Nanobody variants against a Lactococcus ArsR family regulator

The target was an ArsR family transcriptional regulator from Lactococcus. Its site combined a helical surface with neighbouring strands and loops.

Target sequence: MITIYYRNSCLSSRKAINWLNDHHIPYRKCSIDCVSSEDLSYMLRLTENGIDDIVKSTKRCTEDLYRKILRLQQMHFNEAVVYLSENAELLQTPLIVDHNKFLVGYHSENIRQFAPRYYRMSSIFLHQYKRQN

Starting nanobody: EVQLVESGGGLVKPGGSLRLSCAASGFTISSYVTAWFRQAPGKEREFVSAISRDGSTDYADSVKGRFTISRDNAKNSLYLQMNSLRAEDTAVYYCARSNISFGVSDPEVFDYWGQGTLVTVSS

The two are predicted to dock like this:
């Protein structure tokens, strides 16, 4: 089951949720504020660049957020993961995960990794579902 | 003490069915992701199926449509209904739990394991 960690104020979170709904892909959604350190640690194994891939940019951030990101950069990995679980405002949204598939943010090409191969190949099946809904 | 005890394994002919059970103690089964893994001789332990805290289910492609995972919260037990069994399903089956809150197939993130129950599919 695909899990999407989202923020209500996040346009990219809405785009990702809308994409999943439009393609009839089942998913579970969770507020980013509920992410655990264990969940983050697993997702970070799926990233190319670790923590930097899931943390907000310091460009155009508040001074408070900027200070927290600088503090995070001085932490050891296990400490940083716990800190992020307690300071979810530092995290990018959406975070989309299913087993070994992971995506940060919304990207129209990369989100296609969550569509089943059968779904992508069966135009007749897709046509029938769209007509009934 | 956290324990997981599998039962229901045995010898079955191809095309047959078995139902595996896993009795959990020392924790509430619905508070964790619980899963079935299997290991054939000389192979790595492989993911079979999982059920998340909210009851959402996942299946390996090789068993999808043939196997059904379920749980009974009143009995604190996990089940695997295995239908249309094949020789390739022959393995020791393990139940396990994880603190990860979403669907995972990596055995390293499961903190407690049962002892396993043998399923043999043979003529």
């Amino acid at each position: 089951m695909i899990t999407i960690y989202y923020r209500n104020s996040c346009l990219s979170s809405r785009k990702a949720i809308n994409w999943l709904n439009d393609h009839h892909i089942p998913y579970r959604k969770c507020s980013i504020d509920c992410v655990s350190s264990e969940d983050l640690s697993y997702m970070l194994r799926l990233t190319e660049n670790g923590i930097d891939d899931i943390v907000k940019s310091t460009k155009r951030c508040t001074e408070d957020l900027y200070r927290k990101i600088l503090r995070l950069q001085q932490m050891h990995f296990n400490e940083a993961v716990v800190y992020l679980s307690e300071n979810a405002e530092l995290l990018q949204t959406p975070l989309i995960v299913d087993h070994n598939k992971f995506l940060v943010g919304y990207h129209s090409e990369n989100i296609r990794q969550f569509a089943p191969r059968y779904y992508r190949m069966s135009s007749i099946f897709l046509h029938q579902y769209k007509r009934q809904n | 003490e956290v324990q997981l005890v599998e039962s229901g394994g045995g010898l079955v002919k191809p095309g047959g069915s078995l139902r595996l059970s896993c009795a959990a103690s020392g924790f509430t089964i619905s508070s964790y992701v619980t899963a079935w893994f299997r290991q054939a001789p000389g192979k790595e332990r492989e993911f079979v199926s999982a059920i998340s805290r909210d009851g959402s289910t996942d299946y390996a492609d090789s068993v999808k449509g043939r196997f059904t995972i379920s749980r009974d919260n009143a009995k604190n037990s996990l089940y695997l209904q295995m239908n249309s069994l094949r020789a390739e399903d022959t393995a020791v089956y393990y139940c396990a739990r994880s603190n990860i809150s979403f669907g995972v197939s990596d055995p390293e993130v499961f903190d407690y394991w049962g002892q396993g129950t043998l399923v043999t599919v043979s003529s």

Every structure and binding effect described here was predicted by computation, not measured. Numbering is sequential along each chain and follows no antibody scheme.

Initially, the binder's CDR3 set Phe102 among target Thr3, Tyr5, Asp39, Tyr42, Met43 and Val97, while its neighbours reached Arg28, Glu38, Arg45 and His99. CDR2 met target Met1 and His99. Each round modified the best design so far, the incumbent.

1. Phe102Leu with Val104Leu, both in CDR3, was predicted to be neutral, so the start remained the incumbent. Leu102 kept most of the ring's contacts but missed target Tyr5, and position 104 lost its packing against target Tyr42. Some peripheral packing also went, perhaps offset by a new hydrogen bond from binder Ser101 to target Arg28.

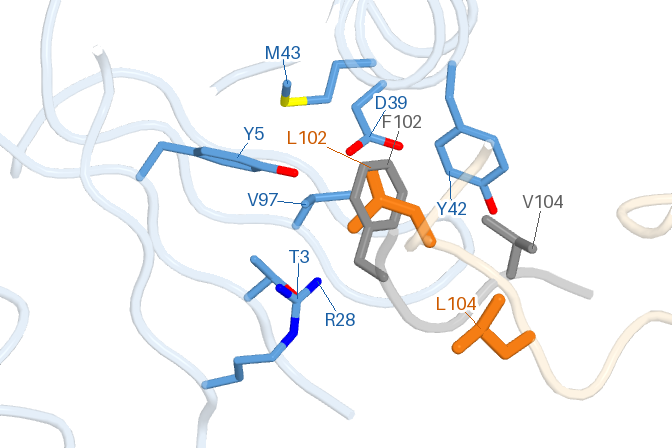
Phe102Leu and Val104Leu near target Tyr5, Tyr42 and Val97, with old side chains gray, new ones orange and target residues blue. In every panel, a dashed line is a polar contact in that particular model; a bond that most other predictions lack is treated as absent in the text.

2. Ser52Thr in CDR2 and Ile100Leu in CDR3 had a positive predicted effect and were carried forward. Thr52 packed against target Arg28, where serine had made no steady contact, and Leu100 reached target Tyr42 as well as Glu38. Binder Ser56 shifted from target Met1 to Arg28. The added packing plausibly outweighed a lost backbone hydrogen bond between binder Gly103 and target His99.

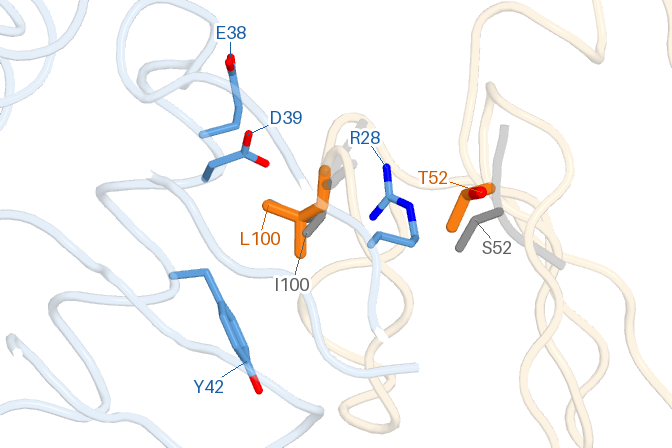
Ile100Leu and Ser52Thr with target Arg28, Glu38, Asp39 and Tyr42.

3. Asp54Arg and Asp58Asn in CDR2, with Gly103Asn in CDR3, were predicted to be strongly deleterious and were dropped. Asp54 had formed a salt bridge with target Arg28, Asp58 had hydrogen-bonded to target Met1 and His99, and Gly103 had grazed His99. The variant could not be placed reliably, so repulsion between the arginines is only an inference.

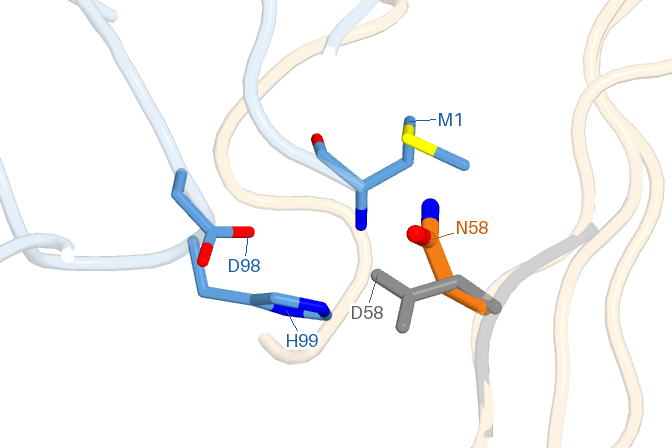
Asp58Asn overlaid on the incumbent's pose, beside target Met1, Asp98 and His99.

4. For Asp54Trp with Asp106Gln, the predicted effect was strongly negative, and the incumbent stayed. Asp54 had paired with target Arg28, and CDR3's Asp106 with target Arg45. No dependable binding mode emerged, possibly because neither uncharged replacement could form a salt bridge.

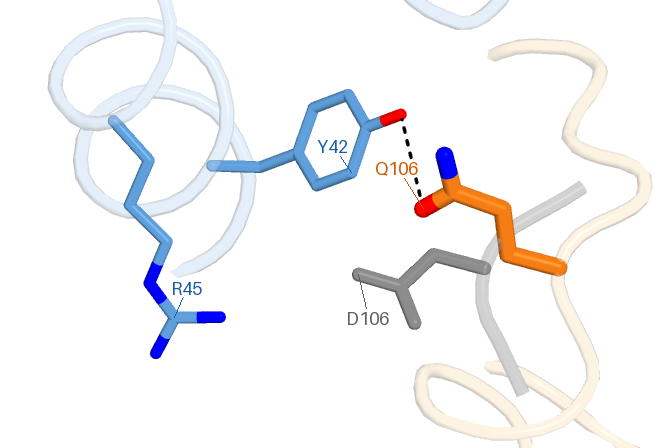
Asp106Gln with target Tyr42 and Arg45.

5. Ser101Lys and Phe102Ala were predicted to be highly deleterious and were not kept. Ser101 had hydrogen-bonded to target Asp39 through side chain and backbone, and to Arg28 through backbone alone. Although the new geometry was uncertain, lysine may have been too long there, and alanine too small to replace the ring against target Tyr5, Tyr42 and Val97.

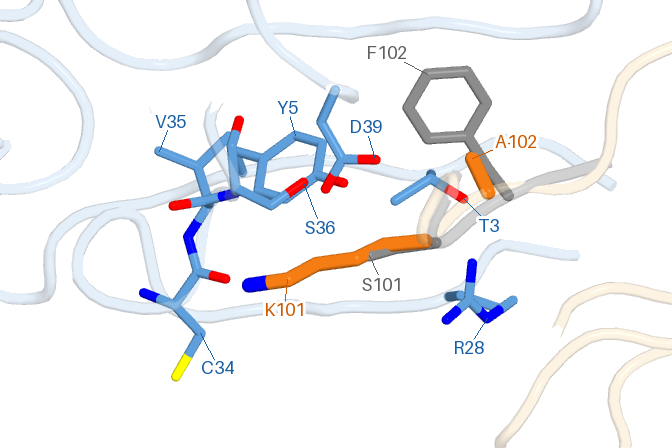
Phe102Ala and Ser101Lys superimposed on the incumbent's pose, near target Tyr5, Arg28 and Asp39.

6. The CDR3 replacements Ser105Leu, Asp106Tyr and Phe110Tyr had a large negative predicted effect and were discarded. Ser105's backbone had bonded to target His99 and Asp106 had paired with target Arg45, whereas Phe110 had no steady contact. Lost charge and added bulk were plausible causes, but there was no reliable complex to inspect.

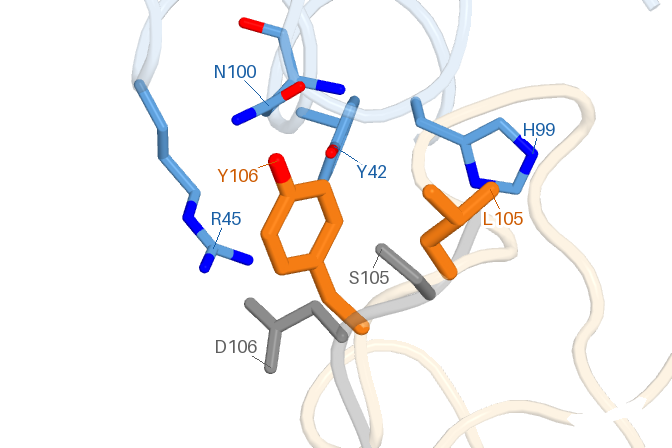
Asp106Tyr and Ser105Leu laid onto the incumbent's pose, near target Tyr42, Arg45 and His99.

7. Asp54Ser with Phe102Gly was predicted to be severely deleterious, leaving the incumbent in place. The variant had no settled orientation. Serine lacked the charge that had matched target Arg28, while glycine removed the ring lying between the target's helix and strands and may also have loosened CDR3.

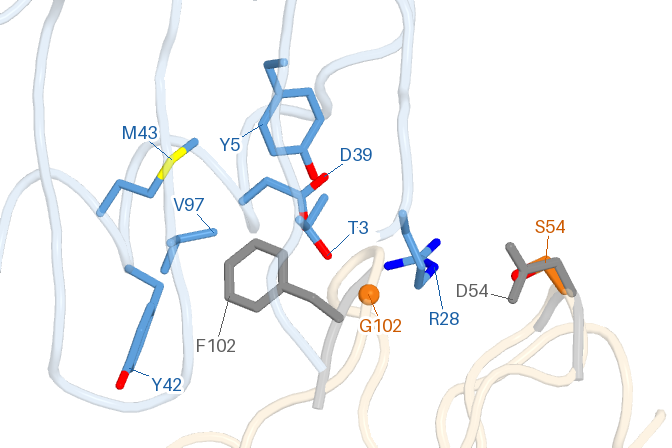
Phe102Gly and Asp54Ser overlaid on the incumbent's pose, with target Tyr5, Arg28 and Tyr42.

8. Thr52Gln and Asp58Met gave a strongly negative predicted effect and were set aside. Thr52 had rested against target Arg28, and Asp58 had bonded to target Met1 and His99 despite the nearby like charge of target Asp98. The new contacts were unresolved, but removing that repulsion apparently could not make up for the other changes.

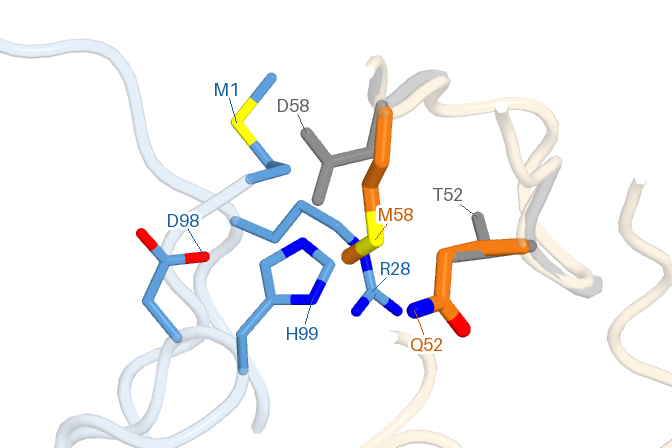
Asp58Met and Thr52Gln placed on the incumbent's pose, with target Met1, Arg28, Asp98 and His99.

9. Asp54Glu plus Ser105Arg was predicted to be strongly deleterious, and neither was retained. Glutamate preserved the charge facing target Arg28 but lengthened the side chain, while arginine put a bulky cation where serine had sat by target His99. Either could have disturbed the fit, and the variant found no convincing placement.

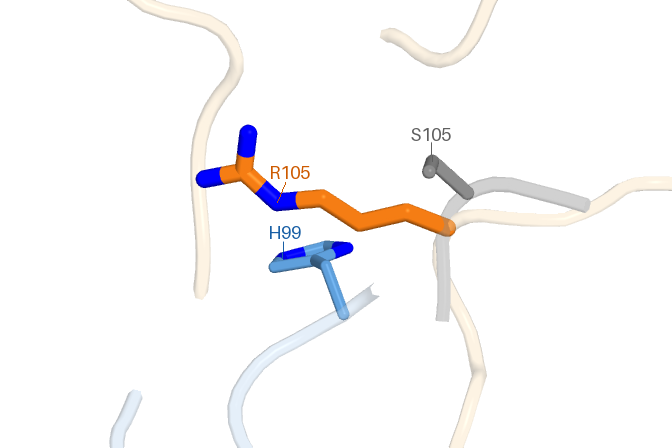
Ser105Arg overlaid on the incumbent's pose, beside target His99.

10. With Asn99Lys and Ser101Lys in CDR3, the predicted effect was sharply negative, and the incumbent stood. Binder Asn99 had packed against target Glu38, and Ser101 had bonded to target Asp39 and Arg28. Lysines might seem suited to those acids, yet no reliable complex resulted, suggesting that size and hydrogen-bond geometry mattered more than charge.

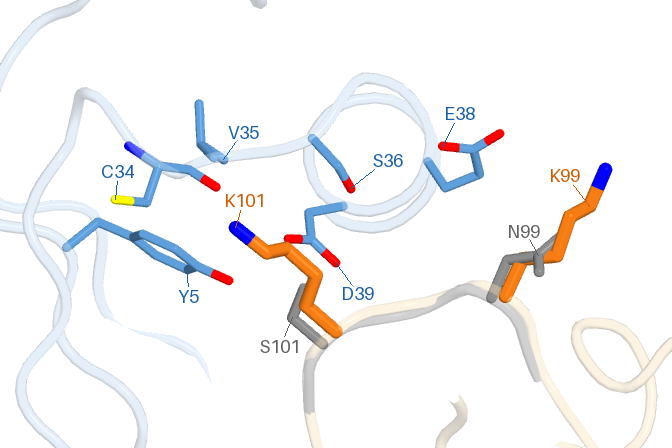
Ser101Lys and Asn99Lys laid onto the incumbent's pose, near target Tyr5, Glu38 and Asp39.

11. Asp106Tyr and Val109Ile were predicted to be highly deleterious and were rejected. Tyrosine removed the acid paired with target Arg45, and isoleucine enlarged a CDR3 side chain lying against target Tyr42. The variant's position was uncertain, though the result echoed rounds 4 and 6, which also sacrificed that acid.

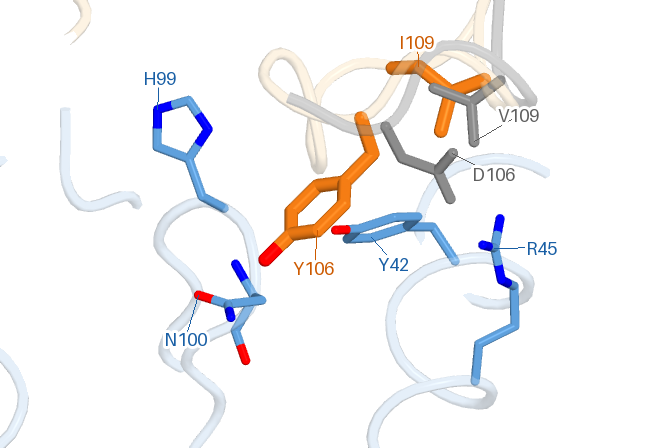
Asp106Tyr and Val109Ile superimposed on the incumbent's pose, near target Tyr42 and Arg45.

12. Thr52Ser, Asn99Ser and Gly103Ile were together predicted to be beneficial, giving a new incumbent. Packing dwindled to glancing contact between position 52 and target Arg28, and between binder position 99 and target Glu38. Ile103, like glycine, only brushed target His99. These contacts did not explain the gain.

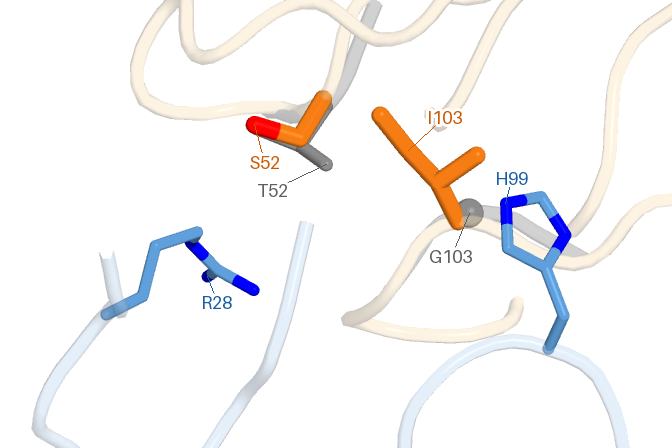
Thr52Ser and Gly103Ile with target Arg28 and His99.

13. Ser101Lys with Val104Ala had a large negative predicted effect and was not adopted. Lysine again displaced the hydroxyl bonded to target Asp39, and alanine shortened a side chain that had packed against target Tyr42 and His99. Both losses could have contributed, although the modelled arrangement was too uncertain to tell.

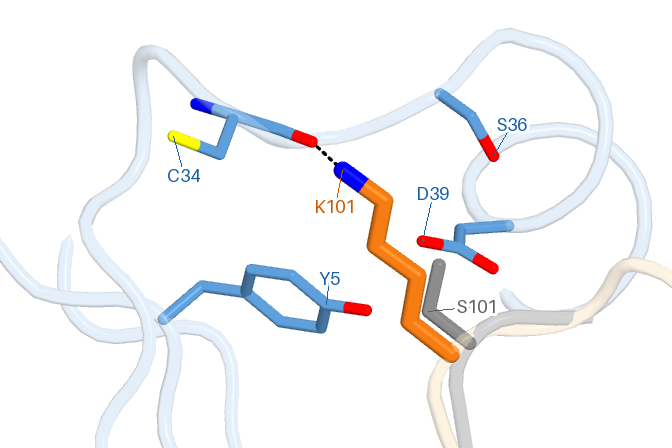
Ser101Lys with target Tyr5, Cys34, Ser36 and Asp39.

14. Ser52Thr and the CDR3 replacement Glu108Ser were predicted to be strongly beneficial, and both entered the incumbent. Thr52 restored packing against target Arg28, probably through its extra methyl group, while position 108 only skimmed target Arg45 before and after. Binder Asp58 gained packing with target Met1, as did Phe102 with target Met43, and Ile103 formed a backbone-to-backbone hydrogen bond with target His99. This suggested closer seating across the interface.

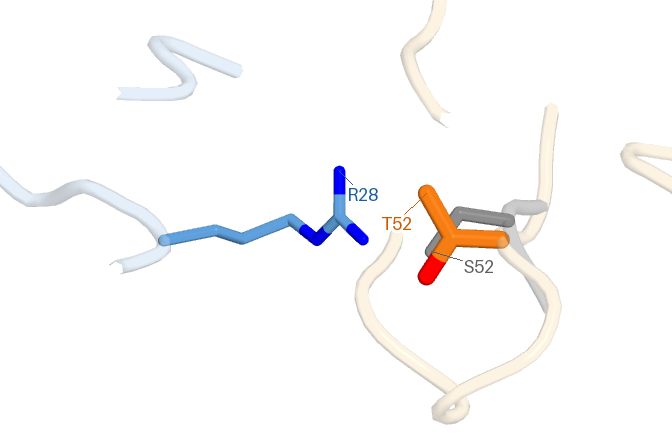
Ser52Thr beside target Arg28.

15. For Thr52Ser with Leu100Ile, the predicted effect was strongly negative, so Thr52 and Leu100 stayed. The replacements kept the same target partners, Arg28 for position 52 and Glu38 and Tyr42 for position 100. Binder Ser108 gained a hydrogen bond to target Arg45, but Ile103 lost its backbone bond to target His99. A subtle shift in seating was possible, though the contacts hardly explained so large a drop.

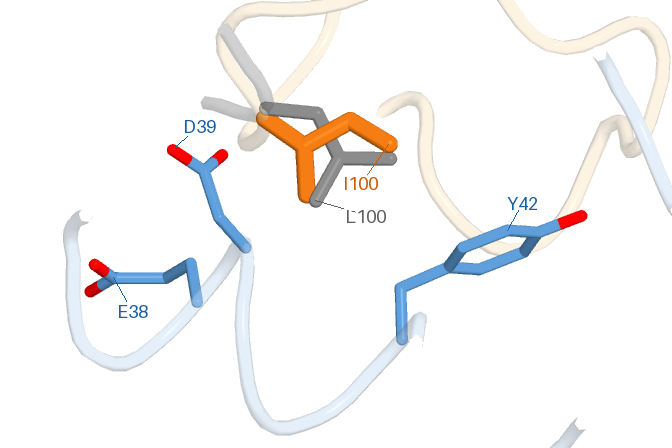
Leu100Ile with target Glu38, Asp39 and Tyr42.

16. Phe102Leu with Val104Tyr was predicted to be severely deleterious and was dropped. Phe102 had spanned the target's helix and strands, and Val104 had leaned on target Tyr42. The variant could not be positioned with confidence. Since Leu102 was tolerated in round 1, tyrosine's bulk was a reasonable suspect, but the background had also changed.

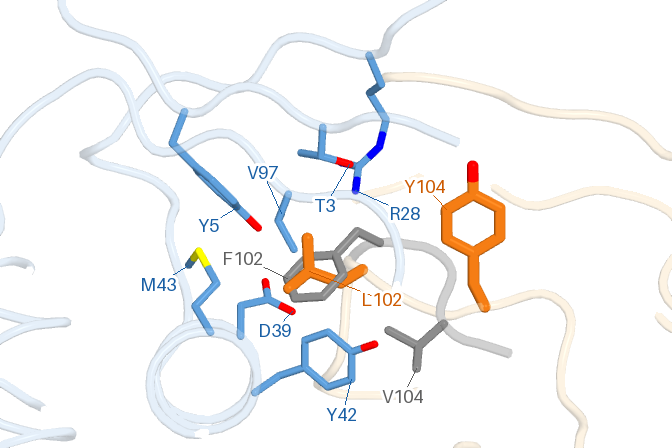
Phe102Leu and Val104Tyr near target Tyr5, Tyr42, Met43 and Val97.

17. Ser56Asp in CDR2 and Phe102Gly had a strongly negative predicted effect, leaving the incumbent unchanged. Ser56 had packed against target Arg28, which an aspartate might attract, but no trustworthy complex supported that pairing. As in round 7, stripping away Phe102's broad hydrophobic contact was a likely cost.

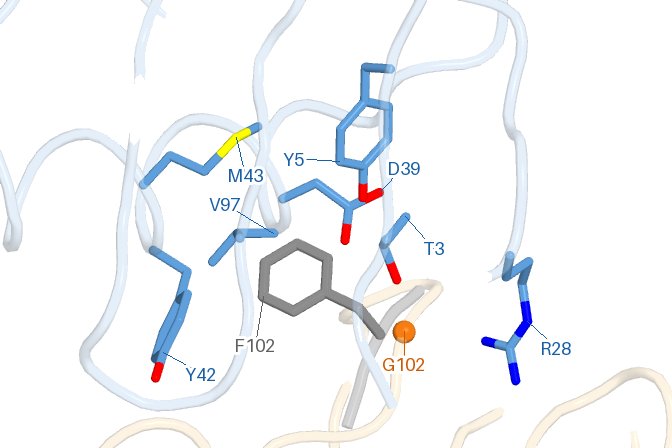
Phe102Gly near target Thr3, Tyr5, Tyr42 and Val97.

The best design overall came from round 14. It carried Ser52Thr, Asn99Ser, Ile100Leu, Gly103Ile and Glu108Ser, had a confidently modelled interface, and was predicted to be far better than the start.

Final nanobody: EVQLVESGGGLVKPGGSLRLSCAASGFTISSYVTAWFRQAPGKEREFVSAITRDGSTDYADSVKGRFTISRDNAKNSLYLQMNSLRAEDTAVYYCARSSLSFIVSDPSVFDYWGQGTLVTVSS

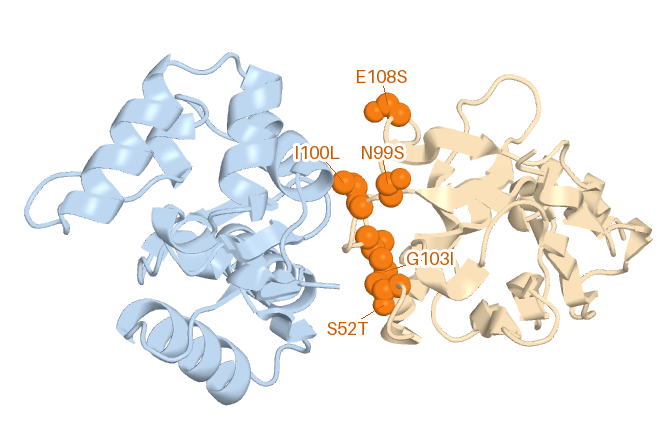
The final complex, with the target pale blue, the binder pale orange and side chains that differ from the start as orange spheres.

The predictions favored a large hydrophobic side chain at binder position 102, with phenylalanine reaching from target Tyr42 and Met43 across to Thr3, Tyr5 and Val97. Around it, they favored aliphatic Leu100, Val104 and Val109 against target Tyr42, a small hydrogen-bonding Ser101 at target Asp39, and Thr52 against target Arg28. The best model also kept the acids Asp54 and Asp106 opposite target Arg28 and Arg45, and held target His99 through hydrogen bonds from Asp58, Ser105 and the Ile103 backbone.

The predictions disfavored variants with alanine or glycine at binder position 102, lysine at 101, bulky residues at 105, or replacements of Asp54, Asp58 or Asp106. Because every round combined replacements, these preferences for individual positions remain inferences.